# Swapping side chains on a minibinder for a BolA-like protein

The target was a BolA-like protein from Saccharomycetaceae.

Target sequence: MPSEQSIEQKIKSELPQVYNVIVTDISAGCGQSFDVVVVSNEFESKNKLQRSRLINKILKEDIAQIHAFSCKCYTEAEWSKIVI

Starting minibinder: SQEEERDVDEIVEETVDEVADLAEKKGDKDAAVNYAMYVLYQFRDNRLNVRKLKKALLRYMRGLPMFTKADIRKIERVNQ

In silico complex, binder last:
């Protein structure tokens, strides 16, 4: 059963250089729907599809089990422009 | 772009392989359909990309009796 913690930990385990991972269960803790934000400069060399491909490989089993999944991938520079 | 087209072709192939793993190796056709729908959603901004992935998925899924007409219809109804 996917959880905020299990998804976060899986991403950090596979991407140990990650700057920040924010996982939110948007199904009121039911584990049915998640919004994920991953911030890493490893994405600097990757276009939108390549970034999604990387996350899909990490989370394929979690994605397959949940009703709704969203992931947004940013570099640190891109992230700083959003959080202002 | 040519790099983006190559990425799409690779993702299409990988997605079908993953759908097949979920359906046949893990015996979970509902998980397979759910994963396919998610990747189609990621392609939603480009109608040609959706069509490429949809075509590959349907070719695979229609070859197996485990996928119901409802499963096939879910994939067929994805538009750009």
């Amino acid at each position: 059963m996917p959880s905020e913690q299990s998804i976060e930990q899986k991403i950090k385990s596979e991407l140990p250089q990650v700057y920040n991972v924010i996982v939110t269960d948007i199904s009121a803790g039911c584990g049915q729907s998640f919004d994920v934000v991953v911030v890493s400069n490893e994405f600097e060399s990757k276009n939108k599809l390549q970034r999604s491909r990387l996350i899909n490989k990490i989370l394929k089993e979690d994605i397959a089990q949940i009703h709704a999944f969203s992931c947004k991938c940013y570099t640190e520079a891109e992230w700083s422009k959003i959080v202002i | 772009s040519q790099e983006e087209e190559r990425d799409v072709d690779e993702i299409v192939e990988e997605t079908v392989d993953e759908v097949a793993d979920l359906a046949e190796k893990k015996g979970d056709k509902d998980a397979a359909v759910n994963y396919a729908m998610y990747v189609l959603y990621q392609f939603r901004d480009n109608r040609l990309n959706v069509r490429k992935l949809k075509k590959a998925l349907l070719r695979y899924m229609r070859g197996l009796p485990m996928f119901t007409k409802a499963d096939i219809r879910k994939i067929e109804r994805v538009n750009q």

Every structure and change in binding described here was predicted by computer, and none was measured.

## 1. E10S/K26R

The double swap E10S/K26R left predicted binding about where it started. The starting binder could not be placed reliably on the target, so there were no old contacts to compare. In the mutant's first helix, Ser10 grazed target Arg53 and Arg26 formed a salt bridge with target Glu61. Neither swap was kept.

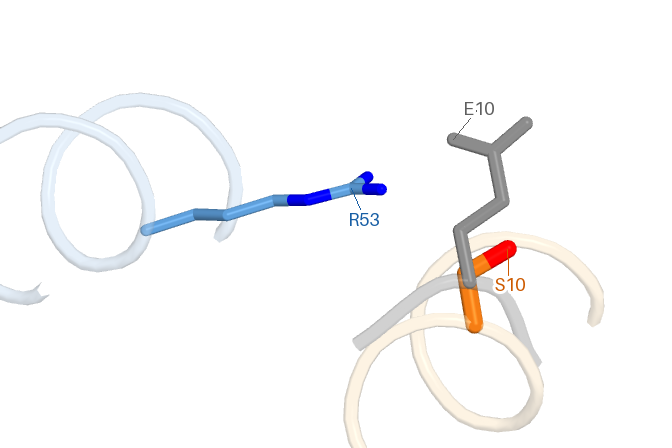
E10S beside target Arg53, with the old side chain in gray, the new one in orange and target residues in blue. Throughout, dashed lines are the polar contacts of just the one model drawn; the text follows the consensus of the predictions, so the two can differ.

## 2. Y35Q

Y35Q, in the second helix, gave a poorer predicted binder. It traded an aromatic ring for a smaller polar amide, but neither version had a trustworthy docked position, so contacts could not explain the result. The start remained the current lead.

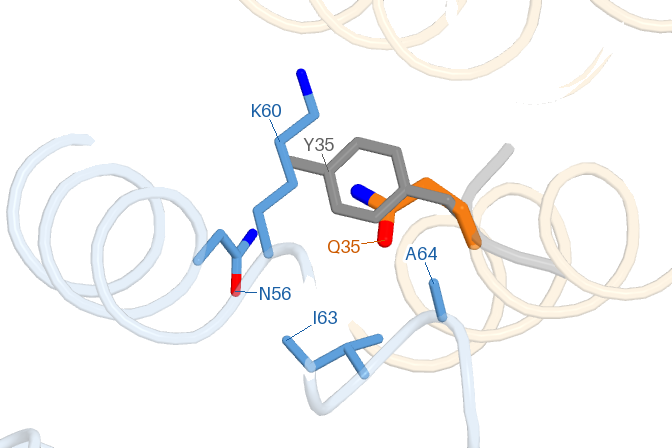
Y35Q with target Asn56, Lys60, Ile63 and Ala64.

## 3. D7I/Y41K

D7I/Y41K was predicted to stabilize the complex greatly. The binder now had a defined placement, with Ile7 on its first helix resting against target Leu49 and Gln50. Lys41, on the second helix, found no consistent partner.

A hydrophobic isoleucine plausibly suited the target's leucine better than a charged aspartate did, but removing Tyr41 may also have mattered, and neither swap could be credited alone. This mutant became the current lead.

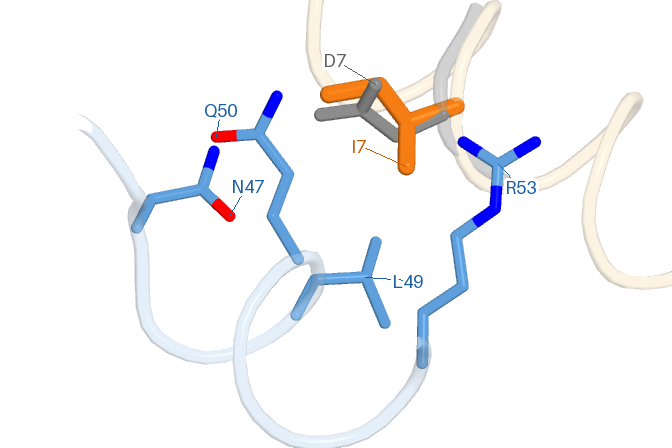
D7I with target Asn47, Leu49, Gln50 and Arg53.

## 4. I11A

Trimming a first-helix side chain with I11A made little difference to predicted binding. Alanine still touched target Leu49 and Arg53, as isoleucine had. Elsewhere, binder Glu14 gained a salt bridge to target Lys57 and binder Tyr38 settled against target Asn56, while binder Leu22 and Tyr35 lost contact with target Ala64. These shifts may have cancelled out, and Ile11 stayed.

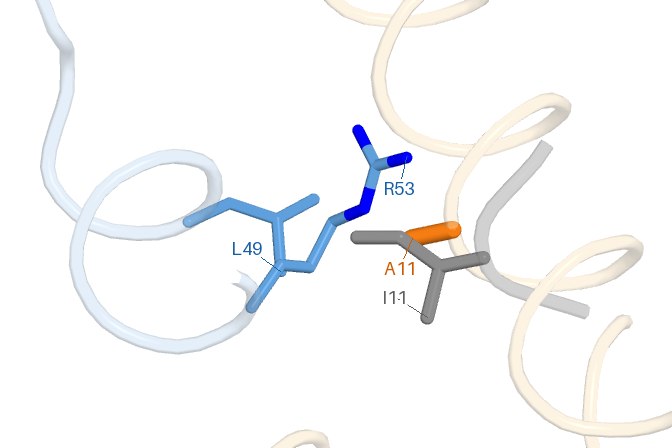
I11A with target Leu49 and Arg53.

## 5. I7L/Y38E

The I7L/Y38E mutant was expected to be a much weaker binder. In the current lead, Ile7 lay against target Leu49 and Gln50, while Tyr38 on the second helix hydrogen-bonded to target Asn56 and leaned on Ile63 and Phe69. After the swaps, no reliable placement remained.

A charge beside those hydrophobic residues seemed the likelier cause, although leucine's different shape could have contributed. Both swaps were dropped.

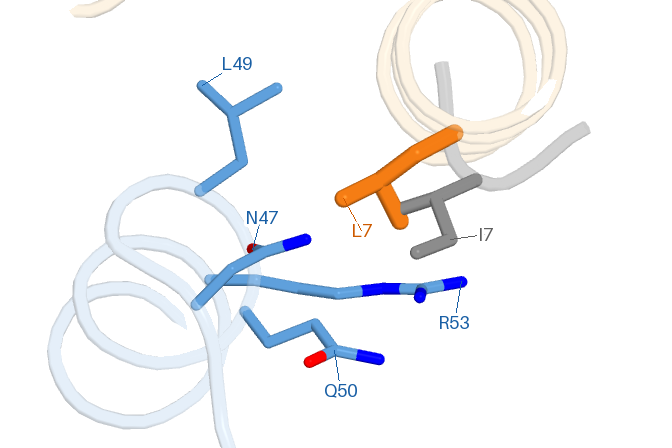
I7L with target Asn47, Leu49, Gln50 and Arg53.

## 6. N49F

N49F, in the third helix, was predicted to improve binding. Binder Asn49 had made no lasting contact, whereas the new phenylalanine reached the target's Leu49. Binder Phe43 also joined that leucine, suggesting a benefit from surrounding it with nonpolar side chains.

Other contacts shifted too. Binder Ile11 met target Gln50, and binder Glu18 replaced Glu10 in a salt bridge with target Arg53. Binder Ile7 lost touch with target Leu49, and binder Tyr38 lost its hydrogen bond to target Asn56. N49F joined the current lead.

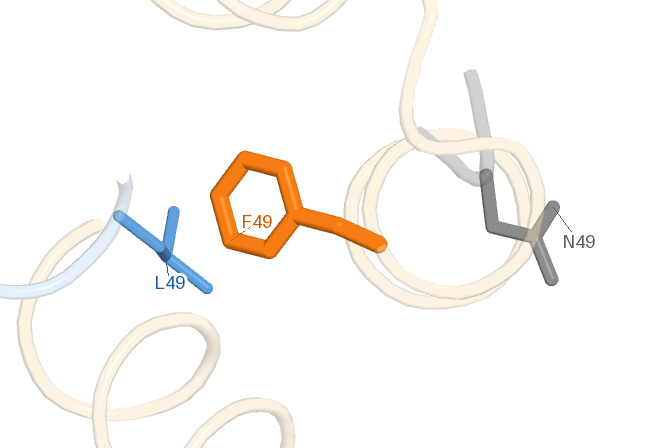
N49F with target Leu49.

## 7. Q42M

Q42M was predicted to destabilize the complex severely. From the second helix, Gln42 had hydrogen-bonded to target Ser52 and Asn56. Methionine fitted against target Ser52 and Cys71 but could not reproduce those bonds. Binder Tyr38 regained its bond to target Asn56, apparently without making up the loss. The site seemed to need a polar group, and Gln42 was retained.

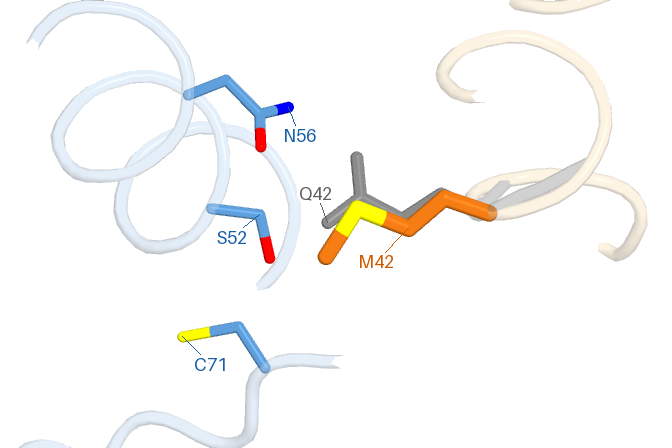
Q42M with target Ser52, Asn56 and Cys71.

## 8. E14Q

Predicted binding held about steady with E14Q. The first-helix glutamate had formed a salt bridge with target Arg53, and glutamine stayed against that arginine with a hydrogen bond instead. The charge may have been dispensable because binder Glu18 also paired with it. The swap was not carried forward.

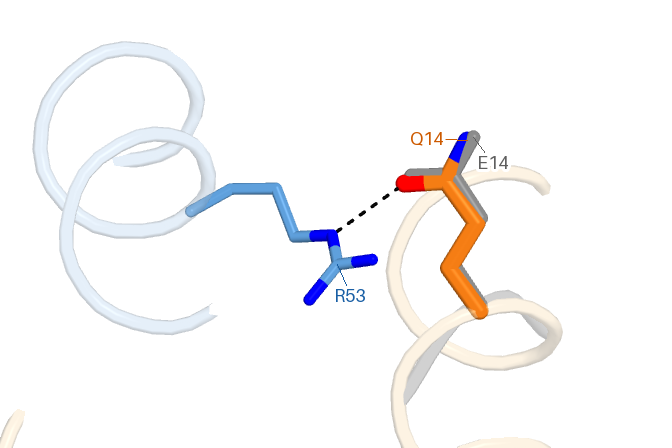
E14Q with target Arg53.

## 9. Y38V

Y38V produced a far better predicted binder. Tyrosine had rested on target Ile63 and Phe69, whereas valine kept the Ile63 contact and nestled against target His67 and Ala68. Binder Lys41 gained a hydrogen bond to the backbone of target His67, and binder Gln42 now reached target Phe69.

A compact hydrophobic side chain probably let the second helix fit more closely against this loop and strand of the target. The mutant became the current lead.

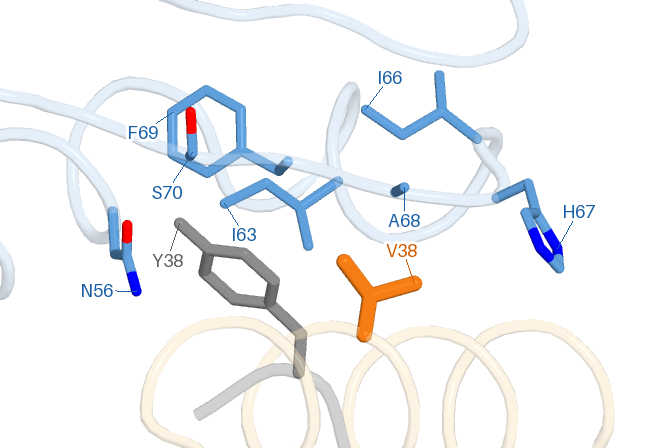
Y38V with target Asn56, Ile63, His67, Ala68 and Phe69.

## 10. K26H

K26H was expected to be neither a stronger nor a weaker binder. Lys26 on the first helix had formed a salt bridge with target Glu61, while histidine only brushed target Lys60 and Glu61. That bridge apparently contributed little, as is common when water competes for charged groups. The current lead kept its lysine.

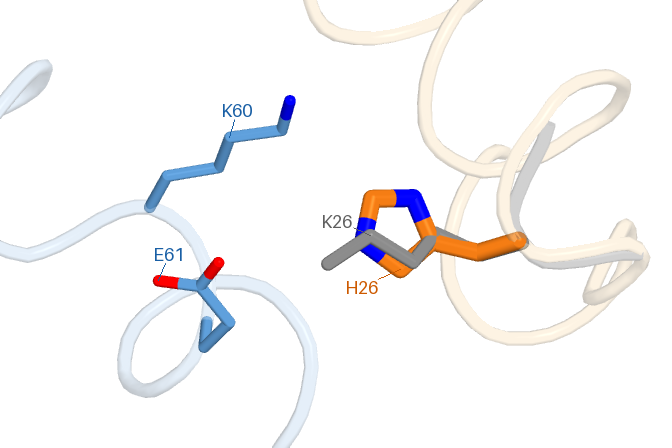
K26H with target Lys60 and Glu61.

## 11. E18L

The first-helix swap E18L was predicted to impair binding sharply. Glu18 had lain against target Arg53 and Lys60, forming a salt bridge with the arginine. Leucine touched target Lys57 and Lys60 but offered no opposite charge, likely a poor match for this basic patch. Binder Glu14 gained some packing against target Arg53, evidently too little to compensate, and the swap was discarded.

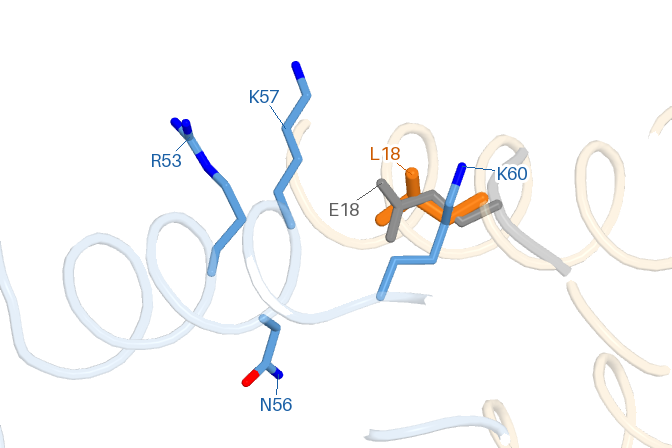
E18L with target Arg53, Asn56, Lys57 and Lys60.

## 12. I11Y/Y35L

I11Y/Y35L came out roughly level with the current lead in predicted binding. Tyr11 kept isoleucine's contacts with target Leu49 and Arg53, gave up Gln50 and hydrogen-bonded to Asn56. Leu35 kept tyrosine's contacts with target Ile63 and Ala64 but not Lys60.

Binder Asp21 and Leu22 also lost their interactions with target Lys60. Binder Glu10 took over from Glu18 in bridging to target Arg53, which may have cushioned that loss. Neither swap was adopted.

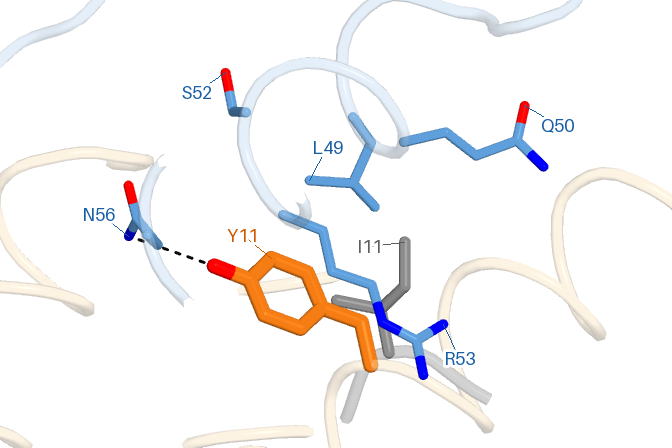
I11Y with target Leu49, Gln50, Ser52, Arg53 and Asn56.

## 13. V38S

With V38S, the design became a much poorer predicted binder. Valine had sat against target Ile63, His67 and Ala68, but the mutant docked differently, with Ser38 hydrogen-bonding to target Thr24. Small size alone seemed insufficient, and the earlier placement probably depended on a nonpolar surface here. Val38 stayed.

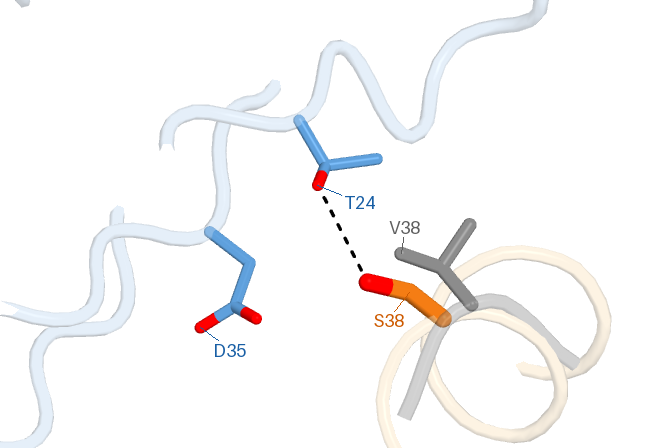
V38S with target Thr24 and Asp35, the old binder overlaid on the new pose.

## 14. V8I

V8I had no appreciable effect on predicted binding. Both valine and isoleucine only skimmed target Leu49 from the first helix, so the extra carbon found no new partner. The current lead was unchanged.

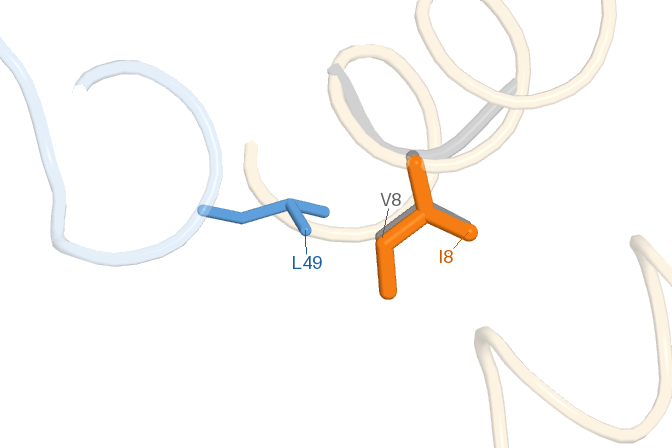
V8I with target Leu49.

## 15. L22E

The complex was predicted to be about as stable with L22E as without it. Leu22 on the first helix had leaned on target Lys60, but glutamate made no persistent contact despite its complementary charge. Binder Asp21 lost its salt bridge to that lysine, and binder Asn34 lost a hydrogen bond to the backbone of target Ile63. The contacts did not explain why these losses cost so little, and Leu22 was kept.

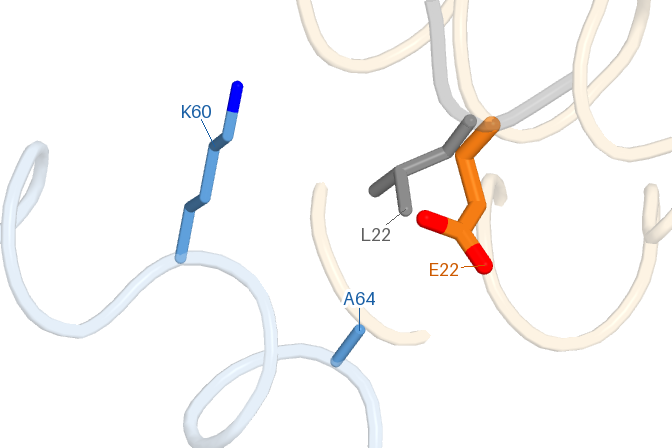
L22E with target Lys60 and Ala64.

## 16. N46E

N46E, in a binder loop, was essentially neutral for predicted binding. Asparagine had made glancing contact with target Leu49, and glutamate only grazed target Lys48, without a salt bridge. The position seemed peripheral, and the swap was left out.

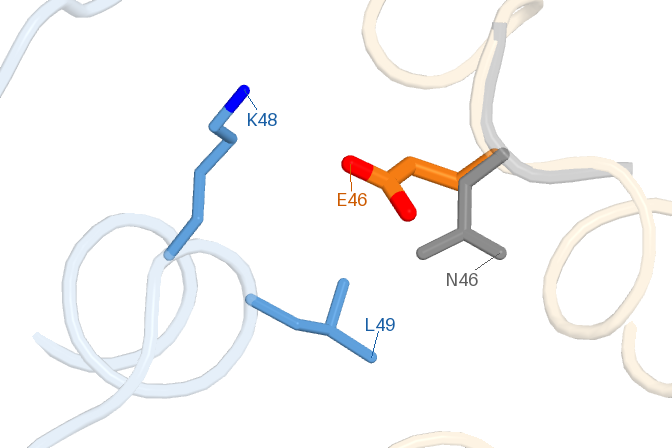
N46E with target Lys48 and Leu49.

## The final design and what the predictions favored

The best design was D7I/Y38V/Y41K/N49F, which was expected to be a far stronger binder than the start.

Final sequence: SQEEERIVDEIVEETVDEVADLAEKKGDKDAAVNYAMVVLKQFRDNRLFVRKLKKALLRYMRGLPMFTKADIRKIERVNQ

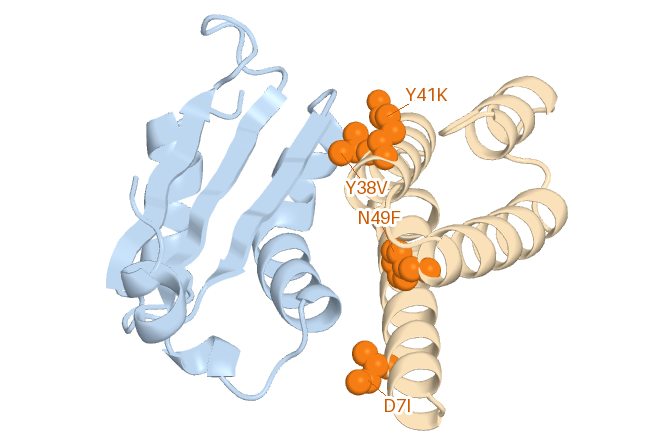
The final complex, with the target in pale blue, the binder in pale orange and side chains that differ from the start as orange spheres.

The predictions favored hydrophobic contact at two target patches. Around target Leu49 and Gln50, the binder supplied Ile7, Ile11, Phe43 and Phe49, with position 11 tolerating different sizes. At target Ile63, His67 and Ala68, a compact, nonpolar valine did best at binder position 38. Nearby, binder Tyr35 added packing, and binder Asn34 and Lys41 hydrogen-bonded to the target's backbone.

Between those patches, the predictions favored polar partners: binder Gln42 bonding to target Asn56, and an acidic side chain such as binder Glu18 pairing with target Arg53. Binder positions 8, 14, 22, 26 and 46 tolerated the swaps tried. The changes to avoid were hydrophobic replacements for Glu18 or Gln42, serine or probably a charge at position 38, and, less certainly, glutamine at position 35.